# Mutating a nanobody against an immunity protein 63 domain

The target is a bacterial immunity protein 63 domain-containing protein: MNSHSLSEIKREIEQIGRRLGCPRNCLPTFGFSEDFGCPHIEVNASGLHYVVVERGVELERKTTHDLNDLLYIVFEAVTFSMAGDYELKHRIPGQDSRRILFRRQLELLGSVDADWVTRLRQDQHKILACNPFNDGVESAR

The starting nanobody, numbered sequentially along its chain: QVQLQESGGGLVQAGGSLRLSCAASGSSISNLIVGWYRQAPGKQREFVAISSARITVYAGSVKGRFTISRDNAKNTVYLQMNSLEPEDTAVYYCNVLKRYIEYWGQGTQVTVSA

Every structure and outcome here comes from computation, not from experiment.

1. We begin with I55K. The binder's Ile55, in CDR2, rests against the target's Asp85 and Lys89. This variant underperforms the starting design in silico. It has no reliable modelled pose, so we can only infer that losing hydrophobic packing and putting a positive charge near Lys89 outweighs any attraction to Asp85.

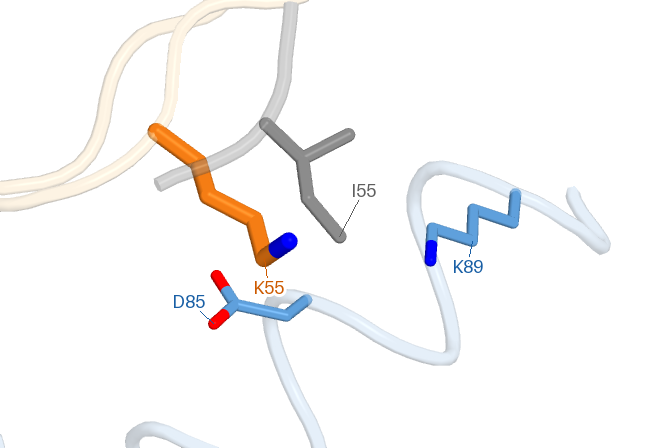
I55K beside target Asp85 and Lys89, with the old side chain gray, the new one orange and target residues blue. The close-ups each come from a single predicted structure, whose polar contacts are dashed; the description keeps to bonds found in a majority of the models.

2. In S27D, the mutation falls on Ser27 of CDR1, which only grazes the target's Glu54. Predicted affinity is essentially unchanged, so we keep serine. The aspartate finds no lasting partner. Elsewhere, binder Asn72 gains a backbone hydrogen bond with target Arg55, and binder Arg54 loses its bond to target Ser81.

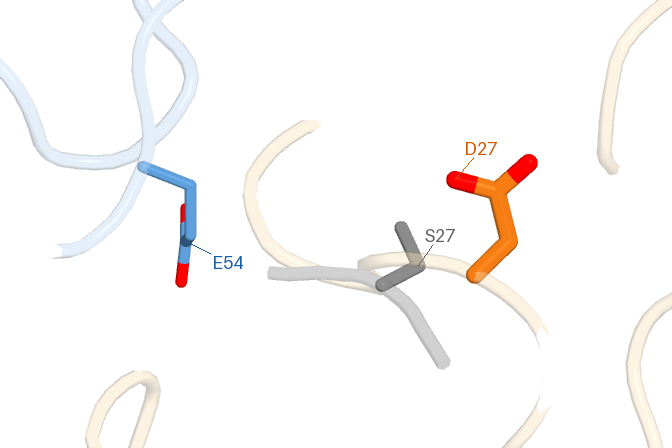
S27D with target Glu54.

3. S27E puts a longer acid in place of the same serine at the edge of target Glu54. It ranks about level with the starting design, which we retain. Glutamate makes no steady contact either, suggesting that this position contributes little.

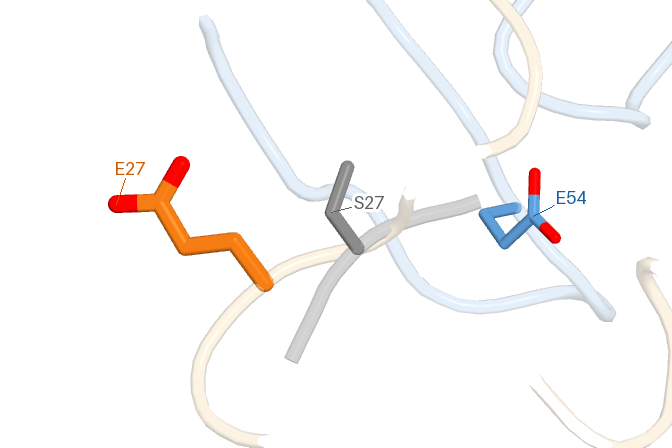
S27E with target Glu54.

4. Next comes N31R+Y100K. In CDR1, Asn31 brushes the target's Phe36, Gly37 and Cys38. In CDR3, Tyr100 hydrogen-bonds to target Glu76 and Gln105 and lies against Phe80, Phe102 and Ile127. Predicted affinity rises, and this becomes the running best. Arg31 settles on Gly37 and Cys38, while Lys100 forms a salt bridge with Glu76, keeps the hydrophobic contacts and reaches target Gln124. Lysine's greasy stem and charged tip seem well matched to this site, but this variant alone cannot apportion the credit.

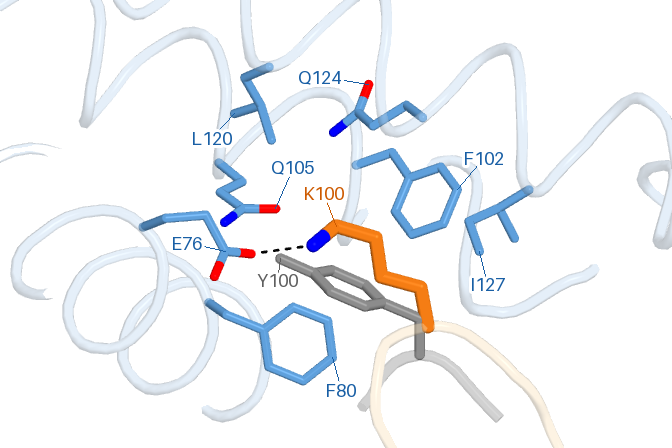
Y100K among target Glu76, Phe80, Phe102, Gln105, Gln124 and Ile127.

5. I33S changes a CDR1 isoleucine that sits on the target's Gly84 and Leu88. The variant ranks far below the running best, and no dependable pose emerges. A small polar serine probably leaves this nonpolar patch of helix uncovered.

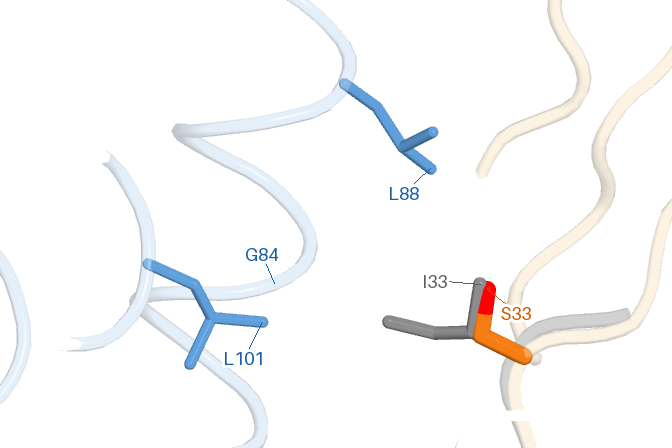
I33S near target Gly84, Leu88 and Leu101.

6. A53V alters Ala53 in CDR2, which has no steady contact with the target. It outperforms the running best in silico by a wide margin, and we carry it forward. Valine has no steady contact either, so the contacts do not explain the gain. It might help shape the loop.

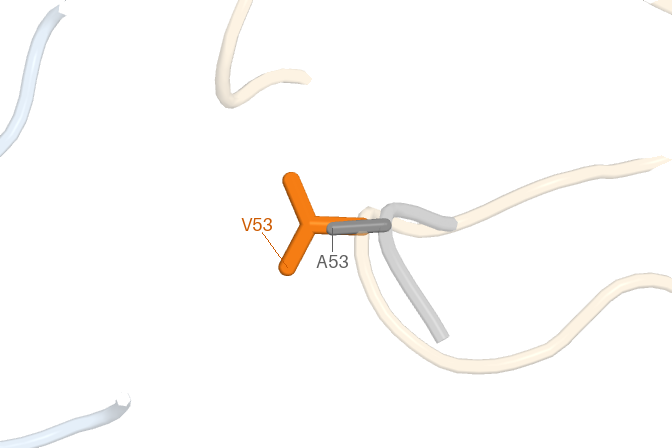
A53V, with no target residue close enough to draw.

7. Now take I101S+E102D, in CDR3. Ile101 packs against target Ile127 and Asn131, while Glu102 hydrogen-bonds to target Ser97 and sits near the like charge of Asp96. Predicted affinity falls sharply. Ser101 hydrogen-bonds to Asn131 but leaves Ile127. Asp102 gains a salt bridge with target Arg98, yet loses Ser97 and remains near Asp96. The new polar contacts apparently cannot replace the old ones, though either mutation could be responsible.

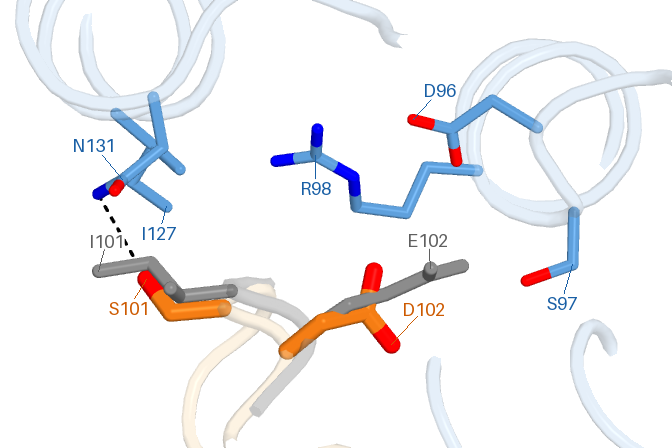
I101S+E102D with target Asp96, Ser97, Arg98, Ile127 and Asn131.

8. S52T adds a methyl group to the CDR2 serine that hydrogen-bonds to target Asp85. This variant ranks lower than the running best. The hydrogen bond survives, but binder Ile33 comes away from target Gly84, and binder Arg31 and Arg54 both lose target Asn25. The branched side chain may nudge its neighbours out of place.

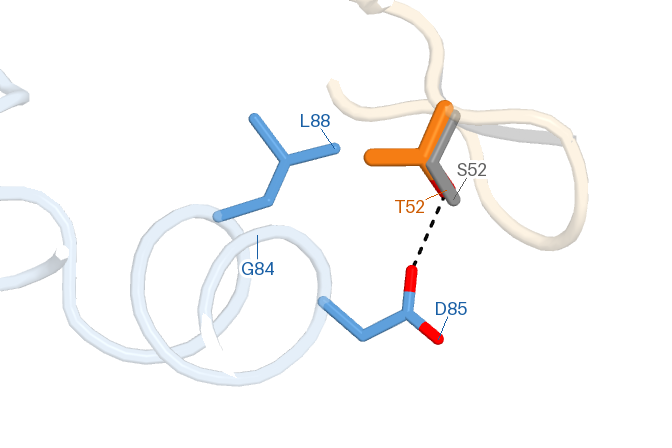
S52T with target Gly84, Asp85 and Leu88.

9. I33Q+R54A involves both CDR1 and CDR2. Ile33 covers target Gly84 and Leu88. Arg54 forms a salt bridge with target Asp85, hydrogen-bonds to Ser81 and leans on Pro23 and Asn25. The pair underperforms in silico. Gln33 keeps only Leu88, Ala54 scarcely reaches Asp85, and binder Ile50 loses target Arg91. Removing the arginine's polar network is a plausible cost, but we cannot separate it from the change at 33.

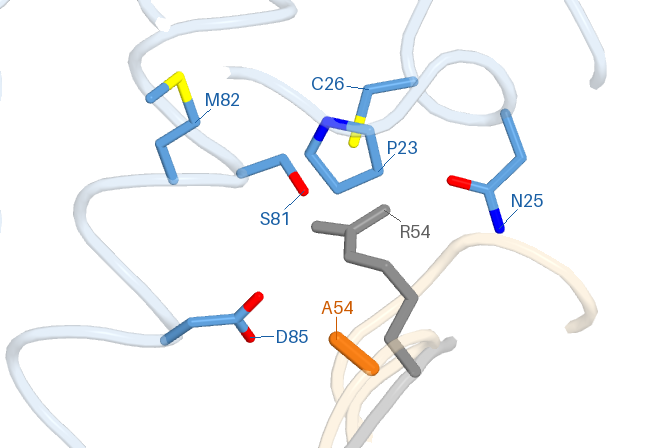
R54A with target Pro23, Asn25, Ser81 and Asp85.

10. In I50P+S52R, Ile50 starts out against target Leu88 and Arg91, and Ser52 is bonded to target Asp85. Predicted affinity falls. Pro50 retains both partners, and Arg52 makes a salt bridge with Asp85 and a hydrogen bond to target Ser81. However, binder Arg54 loses target Pro23 and Asn25, and binder Arg31 loses Asn25 while gaining Cys38. The extra arginine may crowd this region, or proline may strain the backbone.

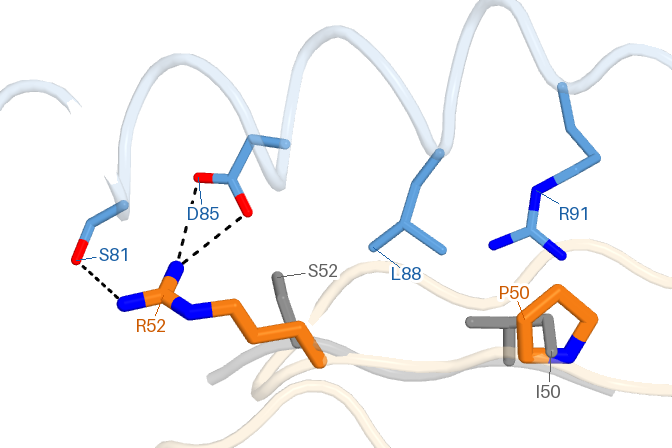
I50P+S52R with target Ser81, Asp85, Leu88 and Arg91.

11. L97G+I101M changes two hydrophobic CDR3 residues. Leu97 lies on target Phe80 and Arg98, and Ile101 on target Ile127 and Asn131. The variant ranks much lower, without a trustworthy pose. Glycine removes a packing side chain and may loosen the loop, while methionine has a different shape from isoleucine; either could matter.

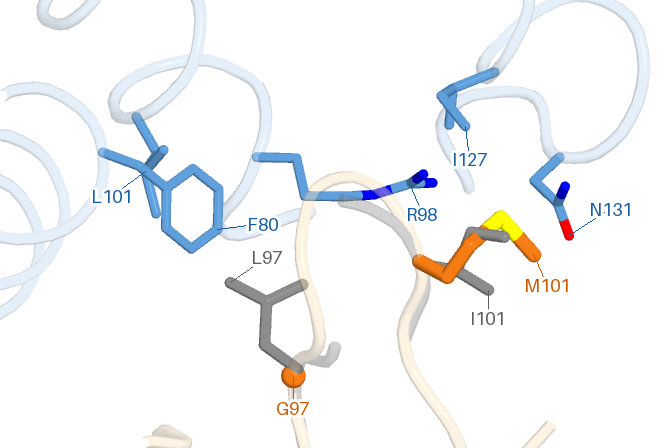
L97G+I101M laid onto the earlier design's pose, with target Phe80, Arg98, Ile127 and Asn131.

12. K100Y restores the original tyrosine where Lys100 pairs with target Glu76 and packs among Phe80, Phe102, Gln124 and Ile127. It underperforms the running best in silico. Tyrosine again hydrogen-bonds to target Glu76 and Gln105, but the salt bridge and the Gln124 contact disappear, and binder Ile101 slips off Ile127. This isolates the preference for lysine, probably reflecting its charge and slimmer shape.

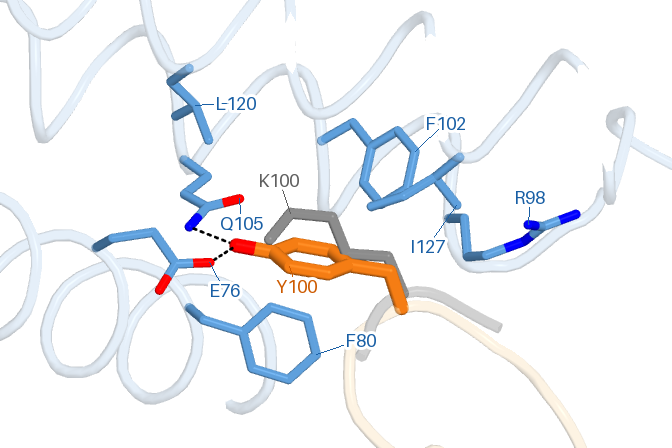
K100Y among target Glu76, Phe80, Phe102, Gln105 and Ile127.

13. With I101H, we replace only the isoleucine that contacts target Ile127 and Asn131. Predicted affinity drops steeply, and the pose becomes uncertain. A flat, polar ring is likely a poor substitute for a branched hydrocarbon against Ile127.

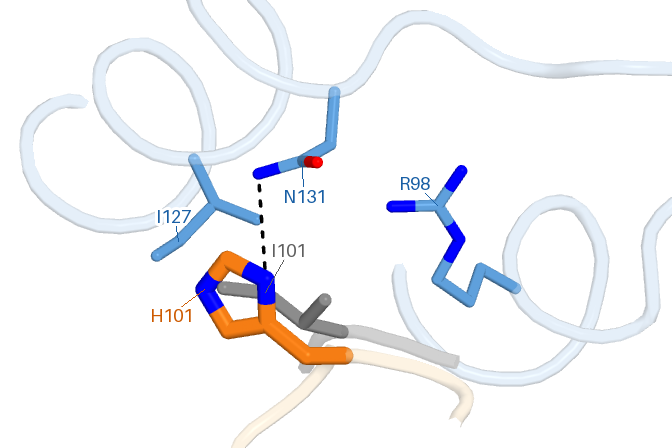
I101H near target Arg98, Ile127 and Asn131.

14. S28R+I101P combines a change at Ser28 of CDR1, hydrogen-bonded to target Glu54, with one at Ile101, packed against target Ile127 and Asn131. It ranks far lower than the running best. Arg28 gains a salt bridge with Glu54 and touches target Leu59, but Pro101 keeps only Asn131. Binder Leu97 also loses target Phe80 and Arg98, and framework Arg45 approaches the like-charged target Arg141. Disrupted CDR3 packing would fit the other results at 101, although proline's effect is not isolated.

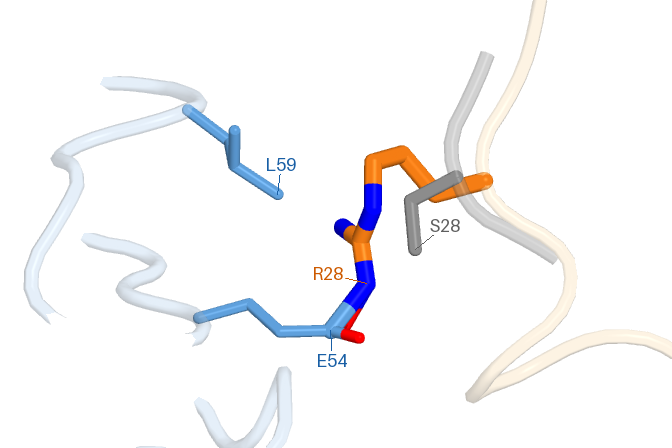
S28R with target Glu54 and Leu59.

15. L97V shortens the leucine resting on target Phe80 and Arg98. The variant underperforms badly in silico and yields no convincing pose. Hydrophobicity alone seems insufficient: valine, like glycine, presumably lacks leucine's reach.

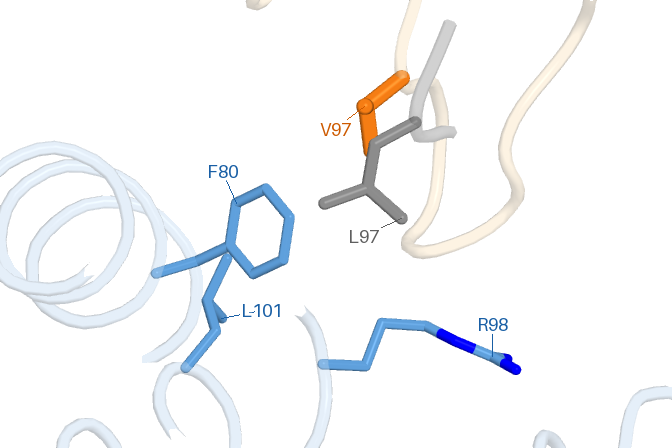
L97V near target Phe80, Arg98 and Leu101.

16. R31T replaces the CDR1 arginine that touches target Gly37 and now hydrogen-bonds to the backbone of target Asn25. Predicted affinity falls. Threonine keeps Gly37 but misses Asn25, while binder Arg54 loses Asn25 and binder Arg45 loses target Glu138. A long side chain probably serves this site better.

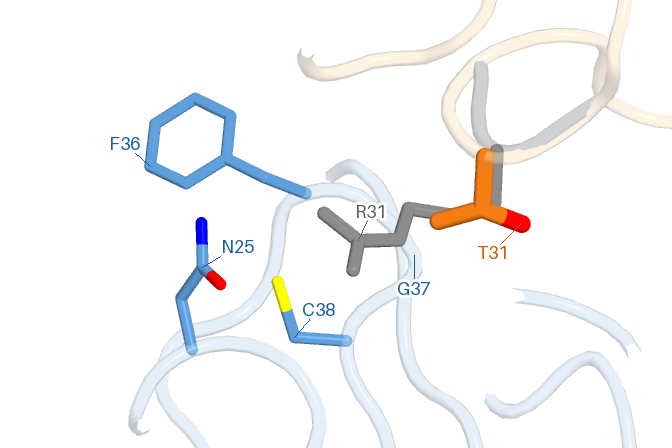
R31T with target Asn25, Phe36, Gly37 and Cys38.

17. E102H changes the CDR3 glutamate that bonds to target Ser97 and sits close to the negative Asp96. The variant ranks higher and becomes the running best. Histidine hydrogen-bonds to both Asp96 and Ser97 and packs against target Arg98. Exchanging repulsion for a hydrogen bond likely explains the gain. Binder Arg31 and Arg54 lose target Asn25 here too, so those contacts appear dispensable and may not explain the earlier declines.

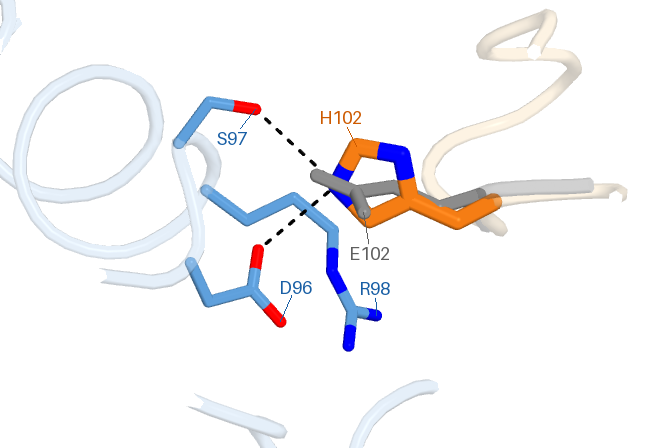
E102H with target Asp96, Ser97 and Arg98.

18. S51G+R99N alters Ser51 in CDR2, which skims target Leu88, and Arg99 in CDR3, now only lightly touching target Glu60 and Ile127. Predicted affinity holds about steady, and the running best stays. Gly51 still skims Leu88 and Asn99 grazes only Ile127, consistent with both positions being peripheral.

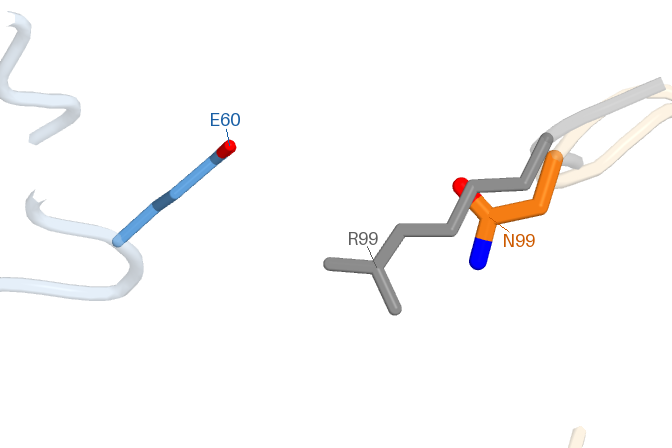
R99N with target Glu60.

The best design overall carries N31R+A53V+Y100K+E102H. It ranks far above the starting nanobody, and its interface is predicted with confidence.

Its sequence: QVQLQESGGGLVQAGGSLRLSCAASGSSISRLIVGWYRQAPGKQREFVAISSVRITVYAGSVKGRFTISRDNAKNTVYLQMNSLEPEDTAVYYCNVLKRKIHYWGQGTQVTVSA

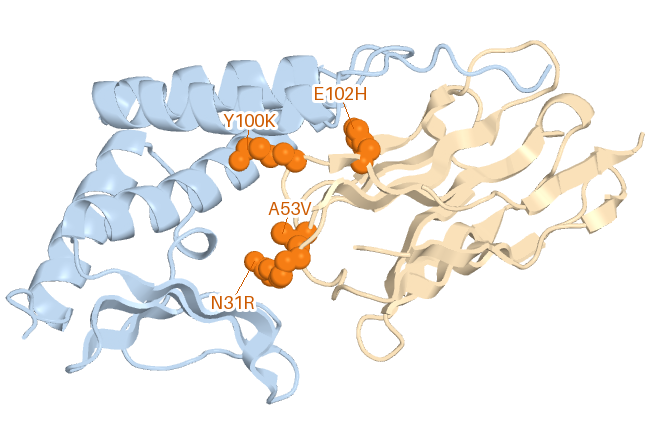
The final complex, with the target pale blue, the binder pale orange and side chains that differ from the start as orange spheres.

What does this target want from a binder? In CDR3, the predictions favor leucine at 97 against target Phe80 and Arg98, and isoleucine at 101 against target Ile127 and Asn131. They prefer lysine to tyrosine at 100, where it reaches past hydrophobic residues to target Glu76, and histidine to glutamate at 102, beside target Asp96.

Along the target helix from Ser81 to Lys89, they favor hydrophobic side chains at binder positions 33 and 55, a small serine at 52 bonded to Asp85 and, less certainly, arginine at 54 paired with the same acid. The modelled interface also has binder Ile50 and Val57 on target Leu88, framework Tyr37 and Phe47 on target Arg91, and Ser28 and Ser30 bonded to target Glu54. Arginine is preferred to threonine at 31, and valine is strongly preferred to alanine at 53 despite making no steady contact. Positions 27, 51 and 99 tolerate the changes tried.

The predictions argue against shortening Leu97, replacing Ile101, enlarging Ser52, putting serine at 33 or lysine at 55, and leaving an acid beside target Asp96. They also suggest that a new salt bridge is a poor bargain when nearby packing is lost.